Sequence edits to a minibinder against a MarR family regulator

The target was a MarR family transcriptional regulator from Paludibacterium.

Target sequence: MSSQYERFSEALIHLLKNWRSALDTRFRPFGLSQARWHVLLKLLRANQMLAQCDLALRVGIEPASLVRLLDALEREGLVRREADPQDRRAKRVSLTDAGHALALELAAIADVMRTELLANVSPEALTQTIEVLELLERQAASLQERDAGHND

Starting minibinder sequence: MDPFKKLGLFLWLYRISFYSDDEDDAAVAYDLMNEVADAKTSEEFDDIYDQAMKRFPGYGYNQ

A model of the two together, with the target as the first chain:
Amino acid sequence: MSSQYERFSEALIHLLKNWRSALDTRFRPFGLSQARWHVLLKLLRANQMLAQCDLALRVGIEPASLVRLLDALEREGLVRREADPQDRRAKRVSLTDAGHALALELAAIADVMRTELLANVSPEALTQTIEVLELLERQAASLQERDAGHND
Amino acid sequence: MDPFKKLGLFLWLYRISFYSDDEDDAAVAYDLMNEVADAKTSEEFDDIYDQAMKRFPGYGYNQ
């Protein structure tokens, strides 16, 4: 049997599925999608107003998708947006007081969950795992470059 | 069934379910993602694959 390839795929699938389920359970009382939660945490960690394009980059999504998430968060009173005085086409975004208080609660939950996830992982095993994941990330990026440059 | 094809579809649906700003798309993708994880036969996988391709033609699955 081709057990190593199957074990790799199944391990990733189950890790992501179980982690997603644990996050959803812990965050359900707040009524936020994980994308909205990540936006609030990025704003909290920035601790300043950000241009919307910078926030989209930090979250890792398309600017148009971020705009729609921010529309929802603004309707809920969790973020505010202002025109950039130096570029009228740009918007800057920050947390409201309510958004900041909520983001602190979410950050504390996320910190506990990360601690629990890694509780029985030795520092050596964590270092090795990070090195493997970084290698795989570089190899995946290389595959995308070959596909993007292939047969224009 | 090809384990990397299963992983690929799972990750694509995971991304839709996580990042889509359309609540219906996110909910359907979440359900299909979990069905992929639980699929045990090629027939089960192919059925889910076909549903996903019909439901999300604009999300750019590249497998």

Nothing was measured in an assay; all structures and effects on binding were predicted by a model.

Trial 1. The binder edits F18M + T41S + N62R were computed to be favorable relative to the starting design. In the binder's first helix, M18 kept the phenylalanine's packing against target R20, Q34 and H38 and added a backbone-to-backbone hydrogen bond with target A35. Binder Y19 gained contact with target H38, and binder D21 gained a hydrogen bond to target S65 and packing against L69, although binder P3 left target Y5. The flexible methionine may have let this region settle, but its effect was not separated from the loop edits, which made no lasting contact. This design became the reference, the running best on which further edits were built and judged.

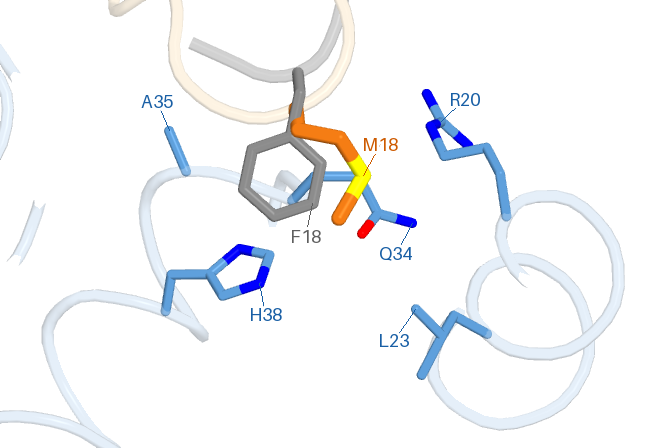
F18M, with the old side chain in gray, the new one in orange and target R20, L23, Q34, A35 and H38 in blue. Only one of the repeated predictions is pictured each time, with dashes for its possible hydrogen bonds; the discussion ignores those that don't recur across predictions.

Trial 2. F10Y + S17A + Y30L + Y61A came out far behind in the prediction. The variant could not be placed reliably, so its contacts were unknown. In the reference, binder F10 lay against target I13, L16 and K17, while binder S17 and Y30 both engaged target R20. Adding a hydroxyl to a largely nonpolar patch, or removing the one that bonded to R20, could have contributed.

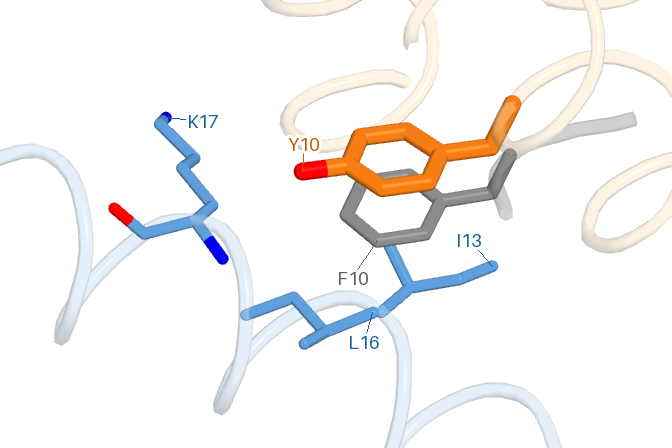
F10Y beside target I13, L16 and K17.

Trial 3. F4R + F10I + Y19N + D21Q was computed to be strongly unfavorable, and no dependable binding geometry emerged. Three aromatic binder residues that had packed against the target were replaced together, including F4 beside target Y5 and F8. Glutamine also lacked the charge with which binder D21 had paired with target R68. Any of these losses might have mattered.

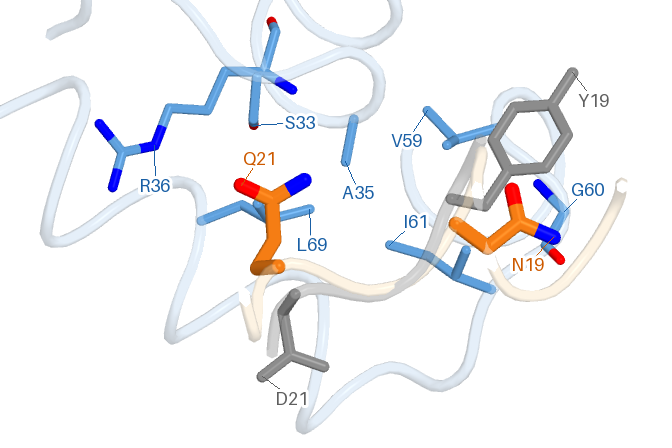
Y19N and D21Q, laid onto the earlier design's pose, near target A35, V59, I61 and L69.

Trial 4. With F4M + Y19R + A37V, the prediction fell behind the reference. Binder M4 lost the phenylalanine's contacts with target Y5 and F8. Binder R19 still lay against target H38 and I61 and bonded to the V59 backbone. Binder V37 packed against target K17, but the salt bridge from binder D38 to that lysine disappeared. The new contacts apparently did not repay the losses.

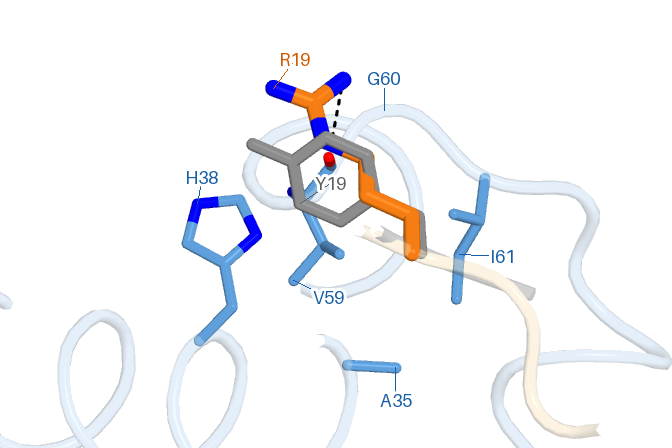
Y19R among target A35, H38, V59, G60 and I61.

Trial 5. Y19L + M53R came out ahead in the prediction and became the reference. Binder L19 retained packing against target H38 and I61 while giving up the tyrosine's contact with V59. Position 53, in the binder's third helix, had no persistent target contact before or after. A compact nonpolar side chain may have suited the site better than a ring, although the contacts alone did not explain the gain.

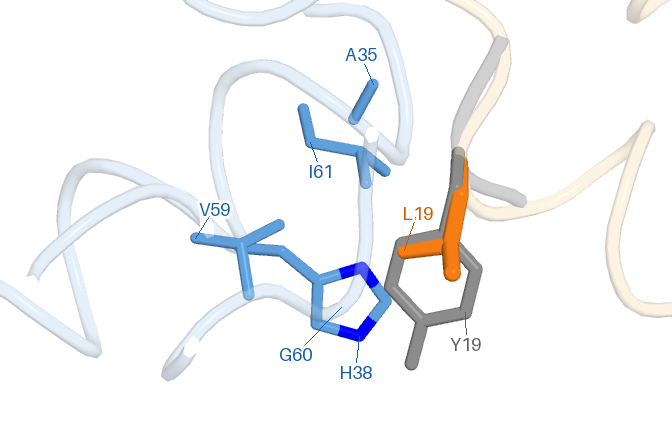
Y19L with target H38, V59 and I61.

Trial 6. The pair L7F + D38W was computed to be highly unfavorable. Binder F7 kept target L12 and I13 but lost S9, and binder P3 and F4 also lost contacts, suggesting that the larger ring displaced the start of the helix. Binder W38 packed against target H14 and K17 but could not reproduce the aspartate's salt bridge to K17.

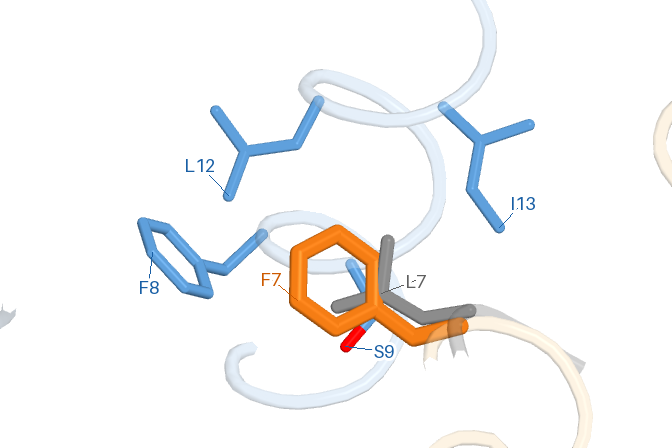
L7F next to target F8, S9, L12 and I13.

Trial 7. The prediction placed G8L + R15F + L19Y behind the reference. Binder R15 had donated a hydrogen bond to the backbone of target G60, which a phenylalanine side chain could not do. Binder Y19 met the same target residues as leucine, binder L8 made no lasting contact, and binder P3 lost its backbone hydrogen bond to target S9. The added bulk thus brought no new packing partners.

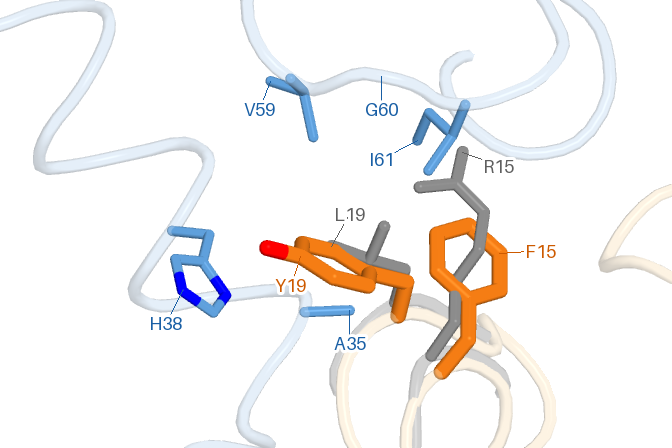
L19Y and R15F near target H38, G60 and I61.

Trial 8. S20R + Q63R came out far behind in the prediction. Both edits lay in binder loops: position 20 only grazed target A35 in either form, and position 63 stayed uninvolved. The cost may have been indirect, since binder D21 lost its hydrogen bond to target S65 and binder M33 its packing against target R20.

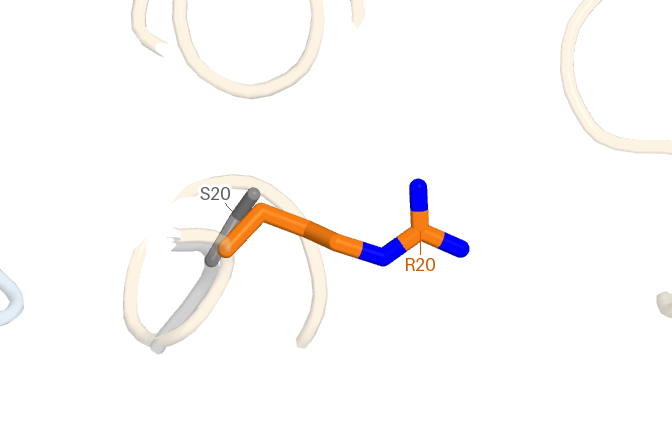
S20R, with no target residue close enough to be drawn.

Trial 9. For L7P + F10L + D21N, the computed effect was strongly unfavorable. No reliable complex was obtained, leaving only chemical inference. Proline probably disturbed the first helix where binder L7 had met target S9, L12 and I13. Leucine offered less surface than binder F10, and asparagine preserved the shape of binder D21 without its charge.

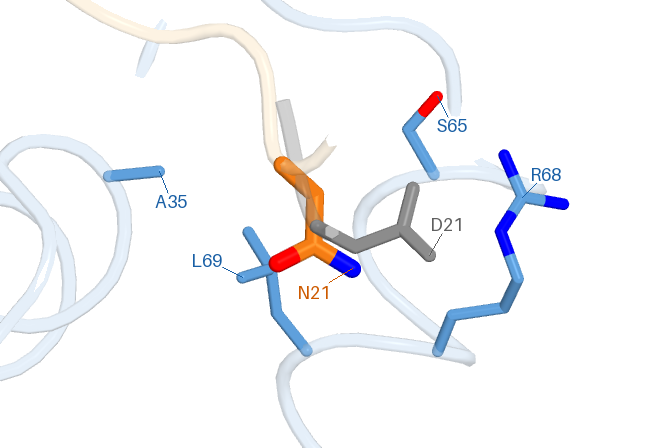
D21N with target A35, S65, R68 and L69.

Trial 10. E35R + D50N + P57Y left the prediction essentially level, and the reference was retained. None of these binder positions, in the second helix, third helix and a loop respectively, held a lasting target contact in either design. Binder P3 lost its backbone hydrogen bond to target S9, which suggested that this bond was dispensable.

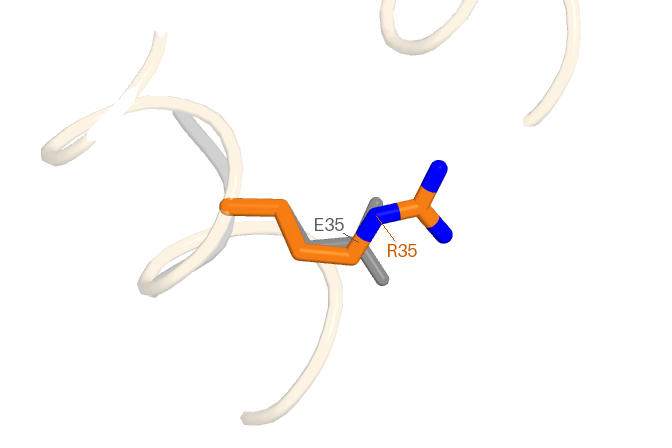
E35R, with no target residue within drawing range.

Trial 11. P3L + Y14L was computed to be unfavorable. At the start of the first helix, binder L3 kept only target E6, losing the proline's contacts with Y5 and S9. Binder L14 still reached target L16 and R20, while binder M18 slipped from target Q34. The tyrosine ring may have covered the arginine better than leucine did, but neither edit was tested alone.

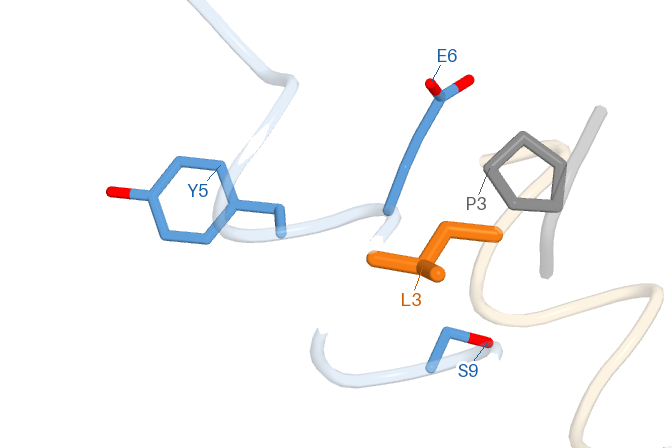
P3L beside target Y5, E6 and S9.

Trial 12. R15Q + S17A put the design far behind in the prediction. The shorter binder Q15 no longer reached the backbone of target G60, and binder A17 lost the serine's side-chain and backbone hydrogen bonds with target R20. Binder L19 also came away from target H38. These polar contacts seemed to help hold the end of the first helix in place.

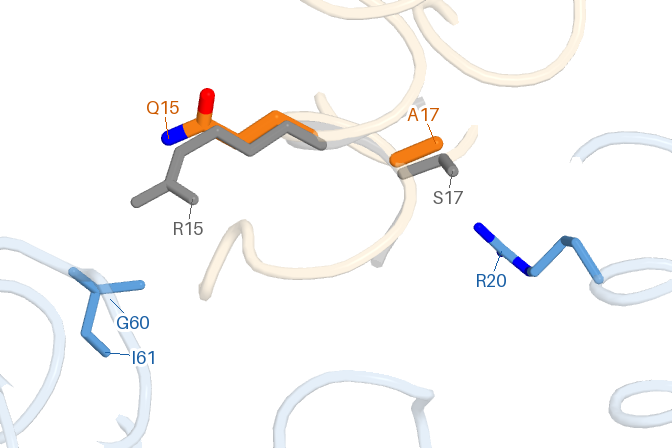
S17A and R15Q with target R20, G60 and I61.

Trial 13. D21I + A37V was computed to be very unfavorable. Binder I21 still packed against target S65, R68 and L69, but could form neither the hydrogen bond to S65 nor the salt bridge to R68, suggesting that packing alone was insufficient there. Binder V37 only brushed the target. As in trial 4, however, it was accompanied by loss of the salt bridge between binder D38 and target K17, so it may have shared responsibility.

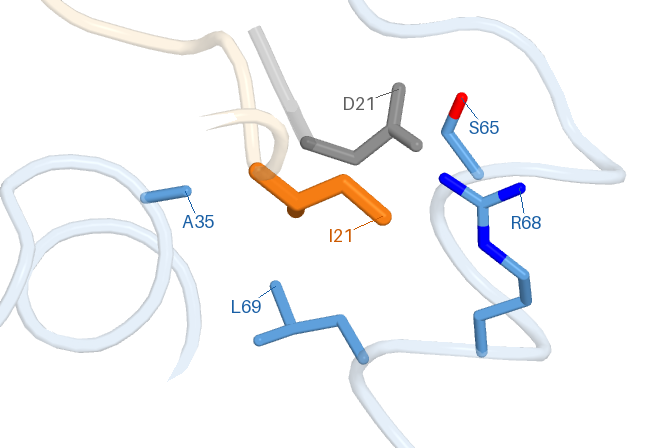
D21I among target A35, S65, R68 and L69.

Trial 14. K6F + L7K + F10I + D21P fell far behind in the prediction and yielded no trustworthy placement. The edits removed the charges behind the salt bridges from binder K6 to target E10 and from binder D21 to target R68. They also put a charge where leucine had faced the nonpolar target L12 and I13, and removed the ring at binder position 10. Each was a plausible liability.

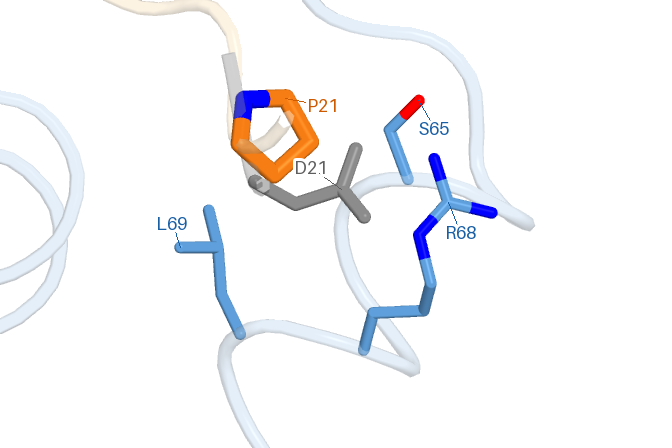
D21P near target S65, R68 and L69.

Trial 15. The computed effect of R15E + L19G was strongly unfavorable. Binder E15 could not donate the hydrogen bond to target G60, while binder G19, lacking a side chain, lost target H38 and scarcely reached I61. Binder M18 also lost its contacts with target Q34 and A35, consistent with a loosened helix end, which glycine's flexibility could have encouraged.

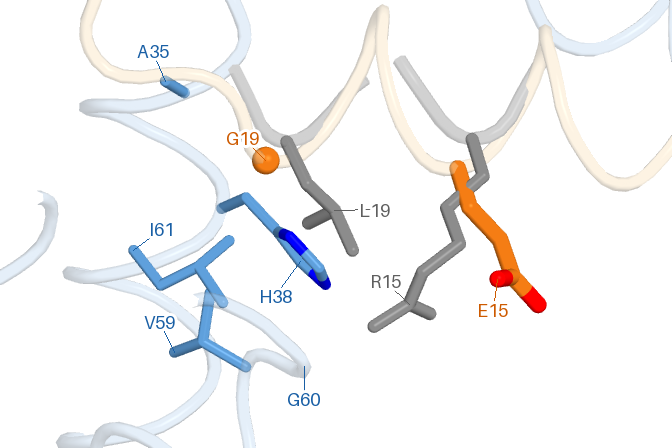
L19G and R15E beside target A35, H38, G60 and I61.

Trial 16. W12F + N34K + D50N + Q51E was computed to be favorable and became the reference. Of the edited binder positions, only 34, in the second helix, touched the target, packing against K17 both before and after. Elsewhere, binder M18 gained target L23 and binder P3 lost its bond to target S9. The contacts offered no clear explanation, though a small adjustment of the binder's fold was possible.

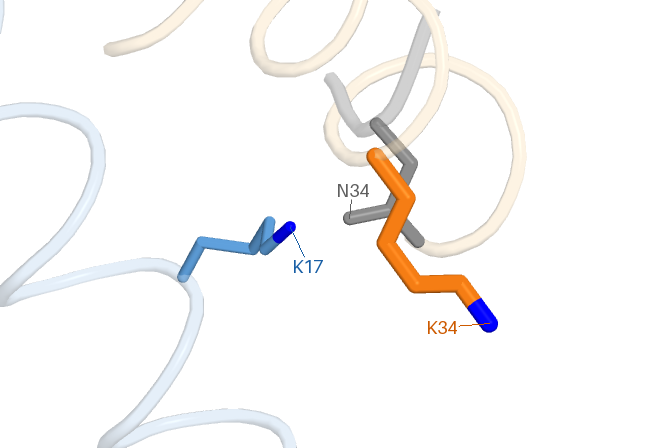
N34K next to target K17.

Trial 17. K6A + L19F came out behind in the prediction. Binder A6 lost the lysine's salt bridge with target E10 and most of its contact with target I13, whereas binder F19 kept the same partners as leucine, target H38 and I61. Losing the lysine was the more visible change, although a cost from the ring could not be excluded.

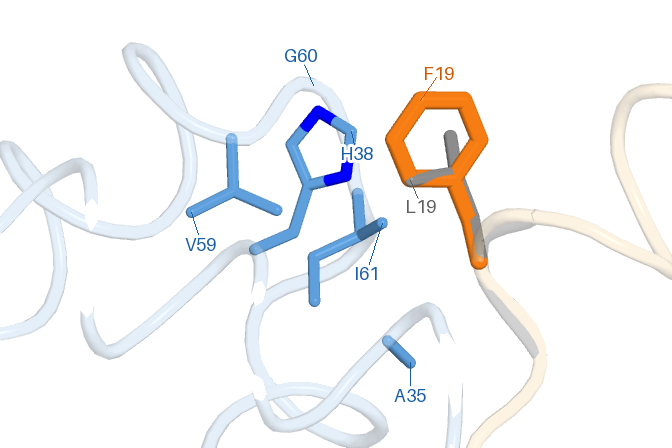
L19F with target A35, H38, V59, G60 and I61.

Trial 18. M18F + L19Y + E51Q, which restored three starting residues, was computed to be highly unfavorable. Binder F18 exchanged target R20 and L23 for W37 and H38, and binder Y19 added packing and a hydrogen bond at target V59. Binder Y30 also gained a bond to target D24, but binder D21 lost its bond to target S65, and binder E23 and M33 lost packing against target S33 and R20, respectively. The rings may have won local contacts at the expense of the wider fit.

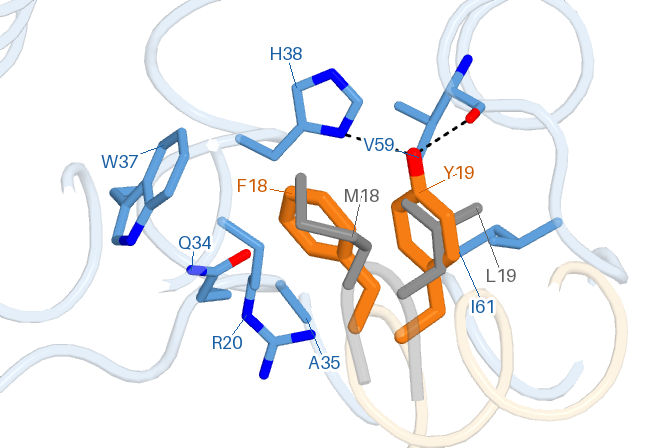
M18F and L19Y among target R20, Q34, W37, H38, V59 and I61.

The best design was that of trial 16, which carried the edits of trials 1, 5 and 16. It came out far ahead of the starting design in the prediction, and its interface was modelled with confidence.

Final minibinder sequence: MDPFKKLGLFLFLYRISMLSDDEDDAAVAYDLMKEVADAKSSEEFDDIYNEARKRFPGYGYRQ

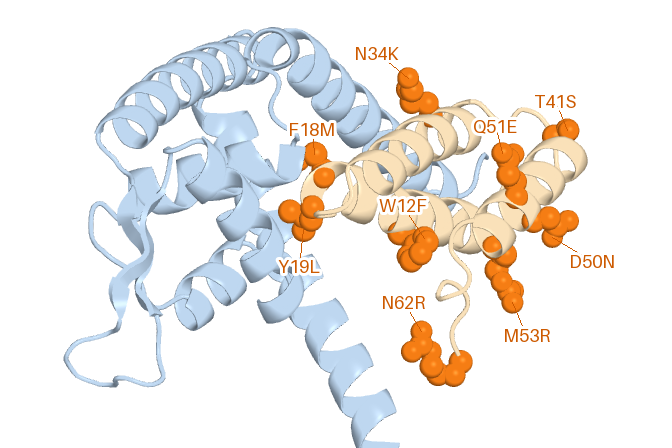
The final complex, with the target in pale blue, the binder in pale orange and side chains that differ from the start as orange spheres.

Because edits were always combined, preferences at single positions remained inferences. The predictions favored a first helix with a nonpolar face: binder P3 and F4 against target E6 and Y5, leucine at 7 against target L12 and I13, and aromatic rings at 10 and 14 along target I13, L16, K17 and R20. At the end of that helix they favored nonaromatic, hydrophobic side chains, with methionine at 18 against target R20, L23 and Q34, and leucine at 19 against target H38 and I61.

Around this face, the predictions favored matched polar partners: binder K6 for target E10, binder R15 for the target G60 backbone, binder S17 for target R20, binder D21 for target S65 and R68, and binder D38 for target K17. The second helix also contributed a salt bridge from binder E23 to target R36 and packing from binder Y30 and M33 against target R20. Predicted binding suffered in designs that removed the charges or hydrogen bonds at binder positions 6, 15, 17, 21 or 38, replaced F10, placed a ring, charge or proline at 7, or returned to aromatic residues at 18 and 19.